The target is a toxin of the type II toxin-antitoxin RelE/ParE family, from Endozoicomonas.

Target sequence: MGSVMSANYTVRQKAQEDVASIWLYTAGQWGEEQADRYLKKIRDKFEWLADNPRAGQRRKDIDPDIYGTPVGIHLILYDVIDEQPDIIAVIHQSSDVKNWLKAR

Starting binder, 82 residues: QKKNLSVEANYKDYKYVLNIIVLPSKDDGSYVAFFFFSIYDKNGKPVKSRFIKAVVFKKKLKEDELKELARRELRKIVEFLE

Backbone model:
């Protein structure tokens, strides 16, 4: 048995709420099966980031320590703590970054 | 509207936390509960998080009912790790 859990990541409370809202919106528009598939896509990207924590684009326009990685029509915002991604938010790609910074 | 609940257990120098986020649906009065699992070390540093599942309810559950569901899920996860 390797680690307790392979390739770790953490998800901040705001990002947990974002994922929940995305699932709910998607389920309302296209049904629960589609929402589950999209959520799996998001989760798979988190796992990919755990293996590739610095592969995202540096988002100096937001903060020197923040990275961004797209998933579907959303953007995953995260920083790297002890070589692990710490997921800060999952926002719609067209979202106003300044408004997101105020809501932090 | 939005409600956040958590339950936790301590085991072998780690704290295991299950967070529940409850959102009302605008479409039909149903509610959805999202279950997230997190592990913290003895210094409080987050080590791991994982989305577990979303569950749809046709009516609002009481806080006690949600916490009991969360405790059941947490016990399953902790026992699996053992």
């Amino acid at each position: 048995m390797g680690s307790v859990m392979s390739a770790n990541y953490t998800v901040r409370q705001k990002a947990q709420e974002d994922v929940a809202s995305i699932w709910l919106y998607t389920a309302g528009q296209w049904g629960e099966e589609q929402a589950d598939r999209y959520l799996k896509k998001i989760r798979d990207k988190f796992e990919w980031l755990a293996d590739n924590p610095r592969a995202g684009q540096r988002r100096k326009d937001i903060d020197p320590d923040i990275y961004g990685t797209p998933v579907g029509i959303h953007l995953i915002l995260y920083d790297v703590i002890d070589e692990q991604p710490d997921i800060i938010a999952v926002i719609h790609q067209s979202s106003d970054v300044k408004n997101w910074l105020k809501a932090r | 509207q939005k409600k956040n609940l958590s339950v936790e257990a301590n085991y072998k120098d780690y704290k295991y936390v299950l967070n529940i986020i409850v959102l009302p649906s605008k479409d039909d009065g149903s509610y959805v509960a999202f279950f997230f699992f997190s592990i913290y070390d003895k210094n409080g540093k987050p080590v791991k998080s994982r989305f577990i599942k979303a569950v749809v309810f046709k009516k609002k559950l009481k806080e006690d009912e949600l916490k009991e569901l969360a405790r059941r899920e947490l016990r399953k996860i902790v026992e699996f790790l053992e």

The site centres on a target helix carrying Gln13, Gln16, Glu17, Val19, Ala20, Trp23 and Leu24. It extends to Leu39 and Arg43, to the N-terminal segment through Val11, and to Asp82. The binder meets this surface mainly with its β-strands. All structures and binding effects described here are computed, and however plausible, none has been measured. Each mutant is compared with the parent sequence, the best design at that point.

The N4D change affects the binder's first strand, where Asn4 hydrogen-bonds to the target's Gln13 and Glu17. Predicted affinity decreases. Asp4 keeps the bond to Gln13 but places a negative charge beside Glu17, and this repulsion probably outweighs the new backbone contacts made elsewhere.

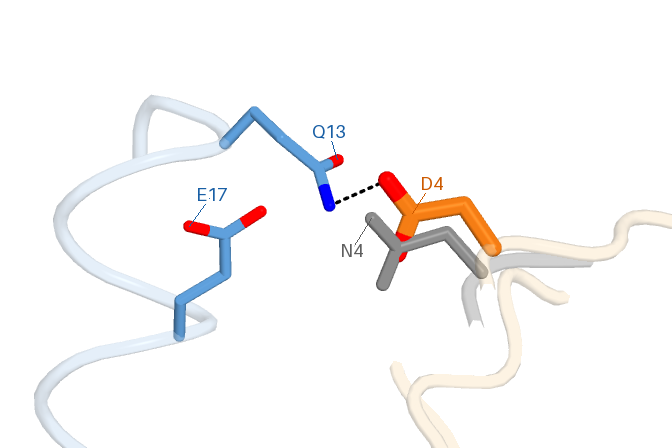
N4D beside target Gln13 and Glu17, with the old side chain gray, the new one orange and target residues blue. Throughout, dashed lines are the polar contacts of just the one model drawn; only those that persist from model to model count as bonds in the text.

On the second strand, binder Leu23 rests against the target's Ala20 and Leu24. L23F is expected to hurt. The ring touches the same two residues and finds no others, so its rigid bulk may simply fit less well.

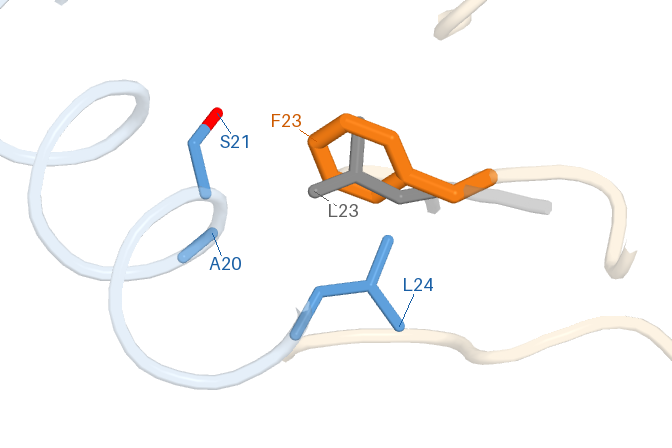
L23F with target Ala20, Ser21 and Leu24.

L23R exchanges the same leucine for a long, charged residue. This is predicted to be advantageous, and the mutant becomes the parent sequence. Arg23 touches only Leu24, which binder Phe34 now also reaches, while Asn4 loses its hydrogen bonds. These contacts do not clearly explain the gain. Possibly a flexible chain can cover Leu24 and leave its charge in solvent, as a ring cannot.

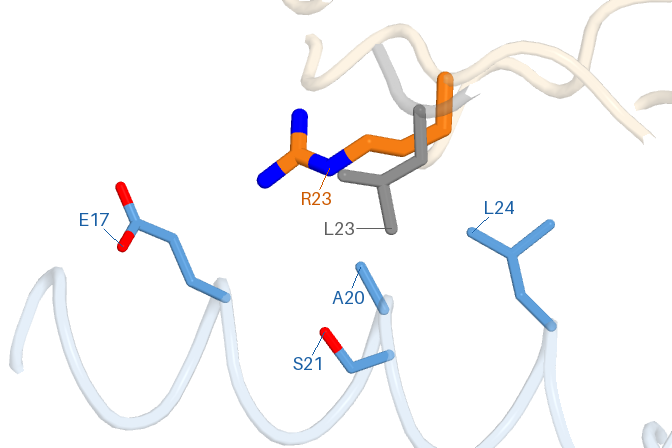
L23R with target Glu17, Ala20, Ser21 and Leu24.

Lys15, also on the binder's second strand, has no lasting contact with the target. K15R leaves predicted binding about the same and is not kept. The arginine likewise stays clear of the interface.

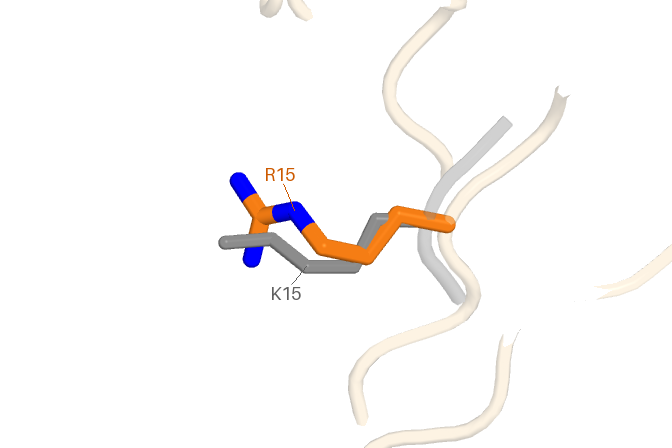
K15R, with no target residue close enough to draw.

I39V and F51M together alter the third and fourth strands, where binder Ile39 touches target Met5 and Phe51 touches Leu39. The pair is predicted to be tolerated, but brings no advantage and is set aside. Val39 loses Met5, whereas Met51 retains Leu39 and adds Val19 and Arg43. The two effects may cancel, or both may be small.

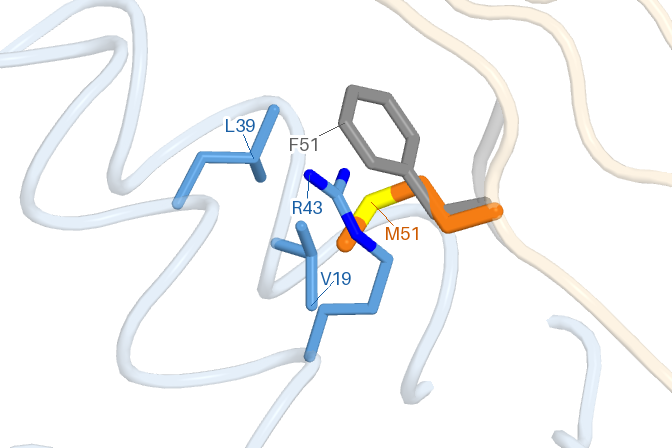
F51M with target Val19, Leu39 and Arg43.

S49D falls on the fourth strand, where binder Ser49 pairs backbone to backbone with target Tyr9, lies against Thr10 and Val11, and hydrogen-bonds to the Val11 backbone. The result is a predicted loss. Asp49 holds none of these contacts, and the bond from binder Val47 to the target's Gln84 also disappears. A carboxylate, which cannot donate a hydrogen bond as the serine hydroxyl can, is probably ill suited to so close an approach.

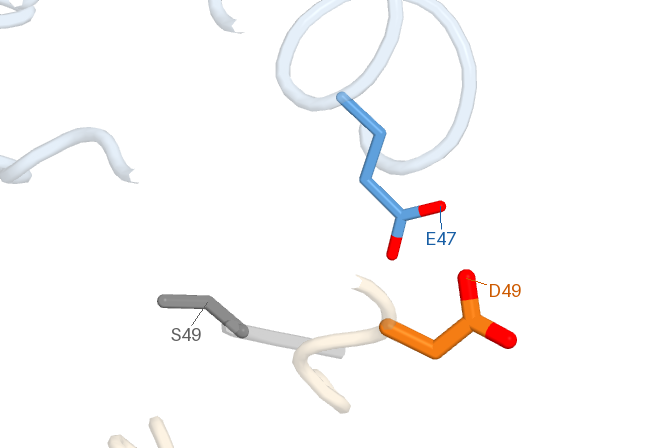
S49D with target Glu47, the old binder being laid onto the new pose.

Another mutant combines Y14F, at a second-strand position with no stable target contact, and V32W, at a third-strand valine that meets target Trp23 and Leu24. Predicted binding is far weaker. No reliable bound arrangement emerges, so new contacts cannot be described. Crowding by the large indole is a likely cause, although an effect of Y14F on the binder's fold cannot be excluded.

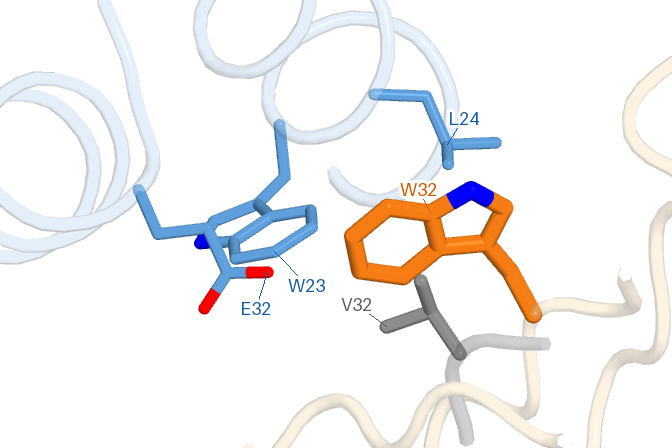
V32W with target Trp23, Leu24 and Glu32.

V47A shortens a fourth-strand residue whose backbone hydrogen-bonds to target Gln84. The change is predicted to be damaging. Ala47 bonds through its backbone to Asn8 instead, which does not itself account for the loss. Valine favors β-structure more than alanine does and may hold this stretch in better shape.

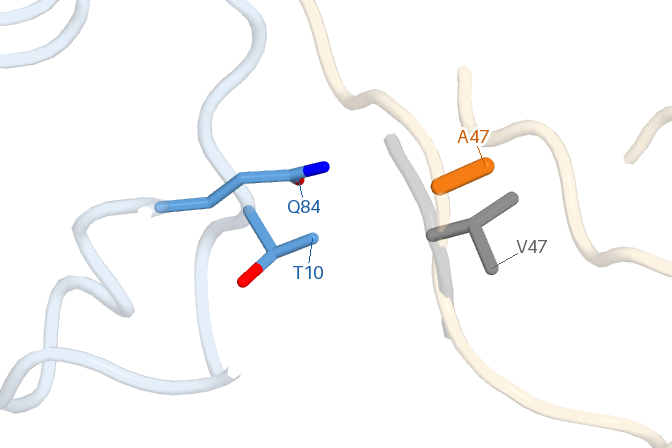
V47A with target Thr10 and Gln84.

S25F and K48Y introduce two aromatic residues. Binder Ser25 lies in a loop and makes no persistent contact, while Lys48, on the fourth strand, touches target Val4 and Asn8. Predicted affinity increases greatly, and both changes join L23R in the parent sequence. Phe25 nestles against Trp23, Leu24, Ala27 and Glu32, and Tyr48 meets Met1. The fourth strand also rearranges its bonds: Arg50 gains one to Tyr9, Ser49 loses its backbone pairing, and Val47 switches from Gln84 to Asn8. Burial of more hydrophobic surface by Phe25 is an attractive explanation, but neither change is tested alone.

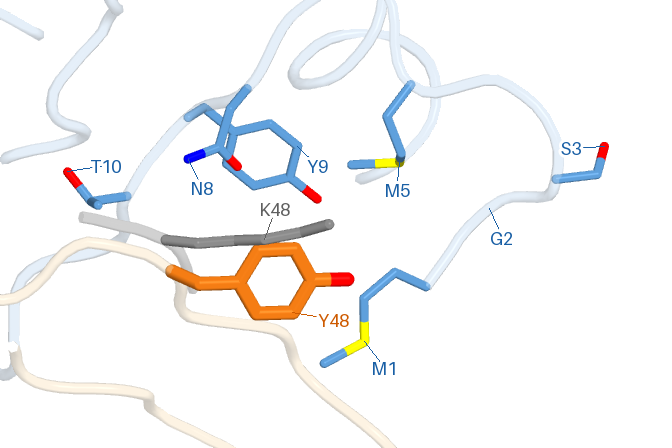
K48Y with the target's N-terminal segment, including Met1, Met5, Asn8 and Tyr9.

F34V and F36Q replace two rings on the binder's third strand. Phe34 covers target Ala20, Trp23 and Leu24, and Phe36 covers Gln16 and Val19. There is a large predicted loss, and the binder can no longer be placed on the target with confidence. One smaller and one polar side chain probably leave the helix face poorly covered, though their shares cannot be separated.

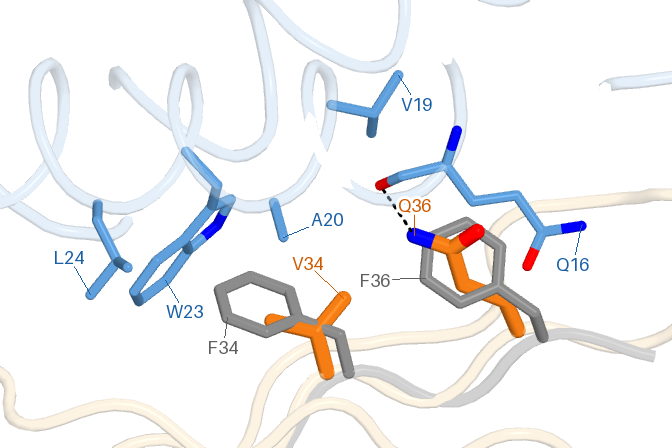
F34V and F36Q with target Gln16, Val19, Ala20, Trp23 and Leu24.

K53R alters a fourth-strand lysine that does not engage the target. Predicted affinity is essentially unchanged, and the parent sequence stands. Arg53 finds no partner either, although binder Leu81 slips away from target Met1.

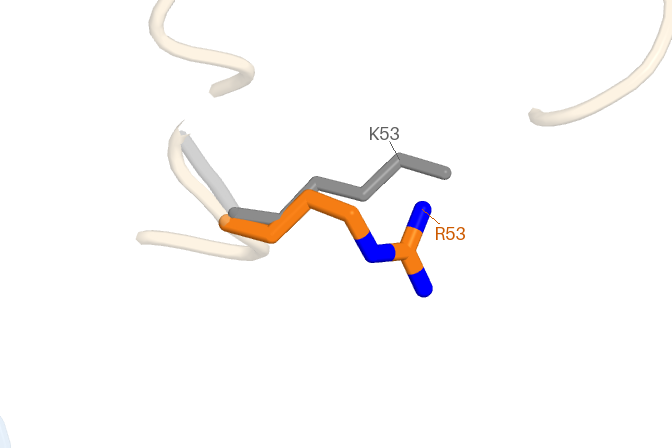
K53R, with no target residue within drawing range.

F36Y and F37Y each add a hydroxyl to a third-strand ring. Binder Phe36 lies on target Gln16 and Val19, and Phe37 on Met1. The pair is expected to hurt severely. Tyr36 stays on Gln16 and hydrogen-bonds to its backbone but loses Val19, while Tyr37 leaves Met1 and only grazes Val4. One or both positions seem to prefer a wholly nonpolar ring, even with a new hydrogen bond available.

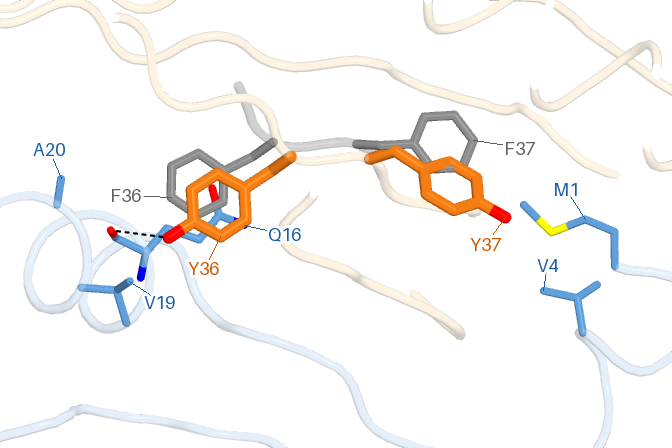
F36Y and F37Y with target Met1, Val4, Gln16, Val19 and Ala20.

K3R, on the first strand, and D13G, in a loop, both affect binder residues without regular target contacts. They are predicted to be neutral and are not carried forward. Neither new residue reaches the target. Arg50 loses its bonds to Tyr9 as Ser49 regains backbone pairing there, perhaps an even exchange.

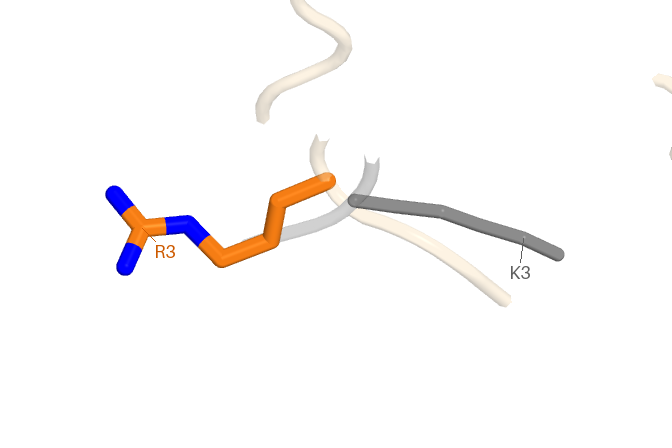
K3R, with no target residue near enough to appear.

F51I puts a branched side chain in place of the binder ring that touches target Leu39. Predicted binding is weaker. Ile51 contacts Arg43 and Phe46 instead, and the binder loses both the Lys45 salt bridge to Asp82 and the Ser49 bond to Val11, despite new contacts elsewhere. Since methionine kept Leu39 in a tolerated mutant, reaching that residue may matter more than being aromatic.

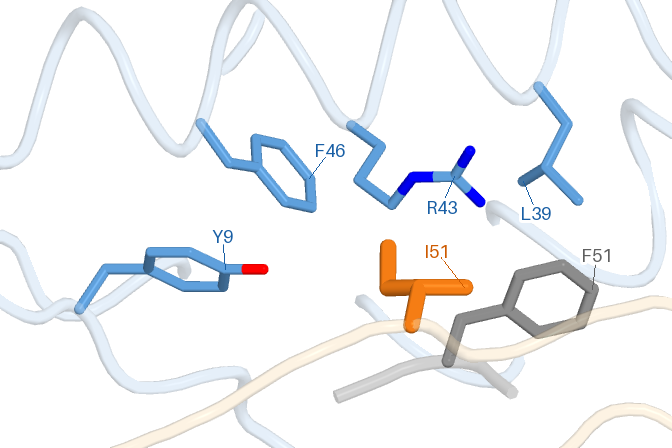
F51I with target Tyr9, Leu39, Arg43 and Phe46.

Y40R places a charge at a third-strand binder position that has no sustained contact with the target. The change is predicted to make little difference and is not adopted. Arg40 also remains outside the interface.

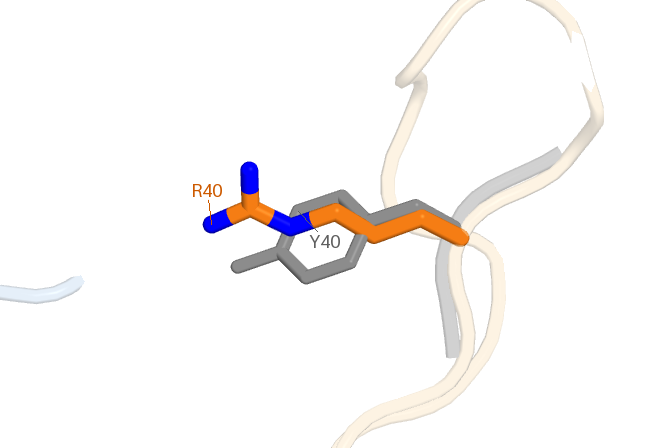
Y40R, with no target residue close enough to show.

R50D reverses a charge on the fourth strand. Binder Arg50 lies along target Tyr9 and hydrogen-bonds to Asn8 and to both the side chain and backbone of Tyr9. Predicted affinity decreases. Asp50 forms a salt bridge with Arg43 but sits near the like charge of Glu47, and the bonds from Ser49 to Val11 and Lys45 to Asp82 are lost. The new ion pair apparently cannot replace the arginine's network.

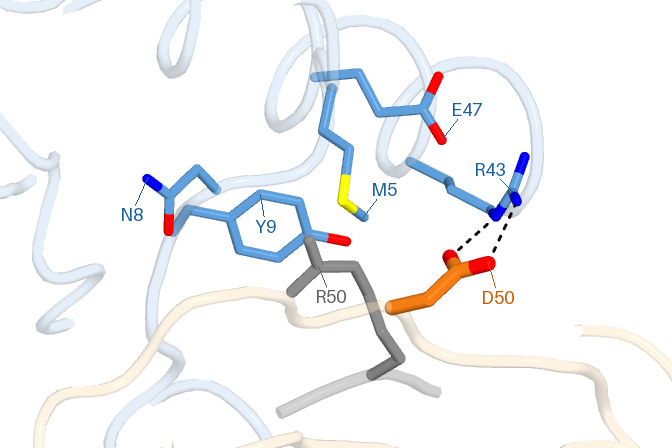
R50D with target Met5, Asn8, Tyr9, Arg43 and Glu47.

The same R50D change is also paired with I21P, at a second-strand isoleucine that leans on target Gln16 and Glu17. This mutant is predicted to be damaging. Pro21 loses both contacts, and Asp50, though now hydrogen-bonded to Tyr9, again lies between Arg43 and Glu47. Proline generally disrupts strands, but R50D alone gives a predicted loss, so the cost of I21P is uncertain.

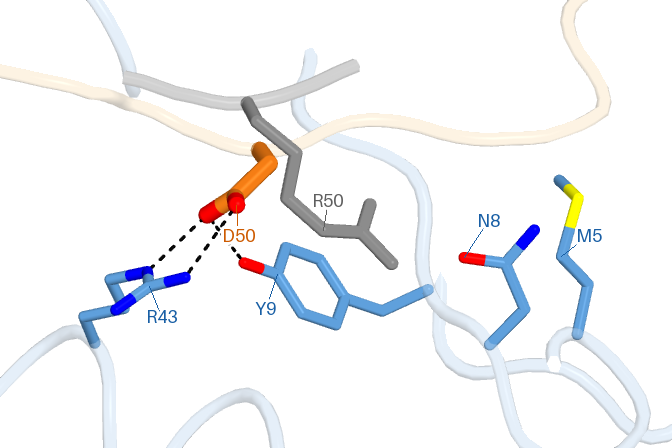
R50D in the mutant that also carries I21P, with target Met5, Asn8, Tyr9 and Arg43.

F25D and R50E place acids at the binder's loop phenylalanine, which covers target Trp23, Leu24, Ala27 and Glu32, and at the arginine bonded to Asn8 and Tyr9. Predicted binding is much weaker. Asp25 makes no lasting contact, and Glu50 only brushes Tyr9. An acid seems a poor match for a hydrophobic patch bordered by Glu32, but either change could contribute to the loss.

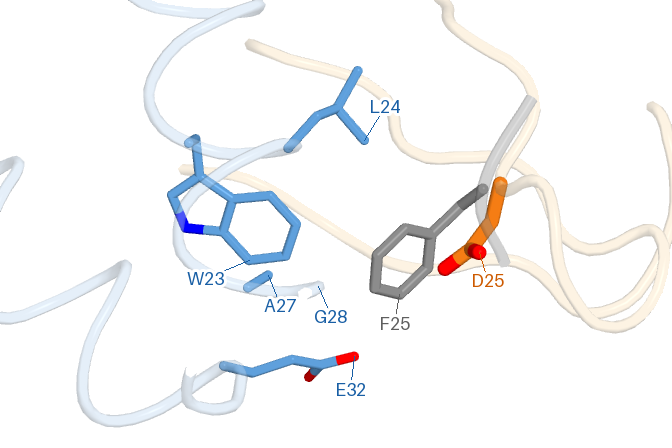
F25D with target Trp23, Leu24, Ala27, Gly28 and Glu32.

The best design overall carries L23R, S25F and K48Y. Its predicted binding is far stronger than that of the starting binder, and its interface is modelled with confidence.

Final sequence: QKKNLSVEANYKDYKYVLNIIVRPFKDDGSYVAFFFFSIYDKNGKPVYSRFIKAVVFKKKLKEDELKELARRELRKIVEFLE

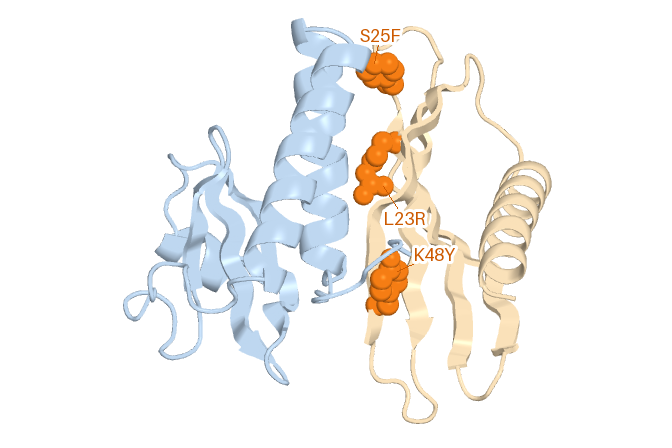
The whole final complex, with the target pale blue, the binder pale orange and the side chains that differ from the start as orange spheres.

The predictions favor a binder that covers the target helix from Gln16 to Ala27 with well-fitted nonpolar side chains: phenylalanines at binder positions 25, 34 and 36, a compact valine at 32 and isoleucine at 21. Most of this evidence comes from paired changes, so it supports the group more firmly than any one member. Beside it, position 23 does better with arginine than with leucine or phenylalanine.

Along the target's N-terminal segment, the predictions favor binder Val47, a small hydrogen-bond donor at 49 and arginine at 50, with Phe37 and Tyr48 against Met1. Position 51 appears to need a hydrophobic side chain that reaches the target's Leu39. They disfavor acids at binder positions 4, 49 and 50, and probably 25, as well as extra bulk at 32 and added polarity in the 36–37 pair. The changes tried at positions 3, 13, 15, 40 and 53, away from the target, offer no predicted gain.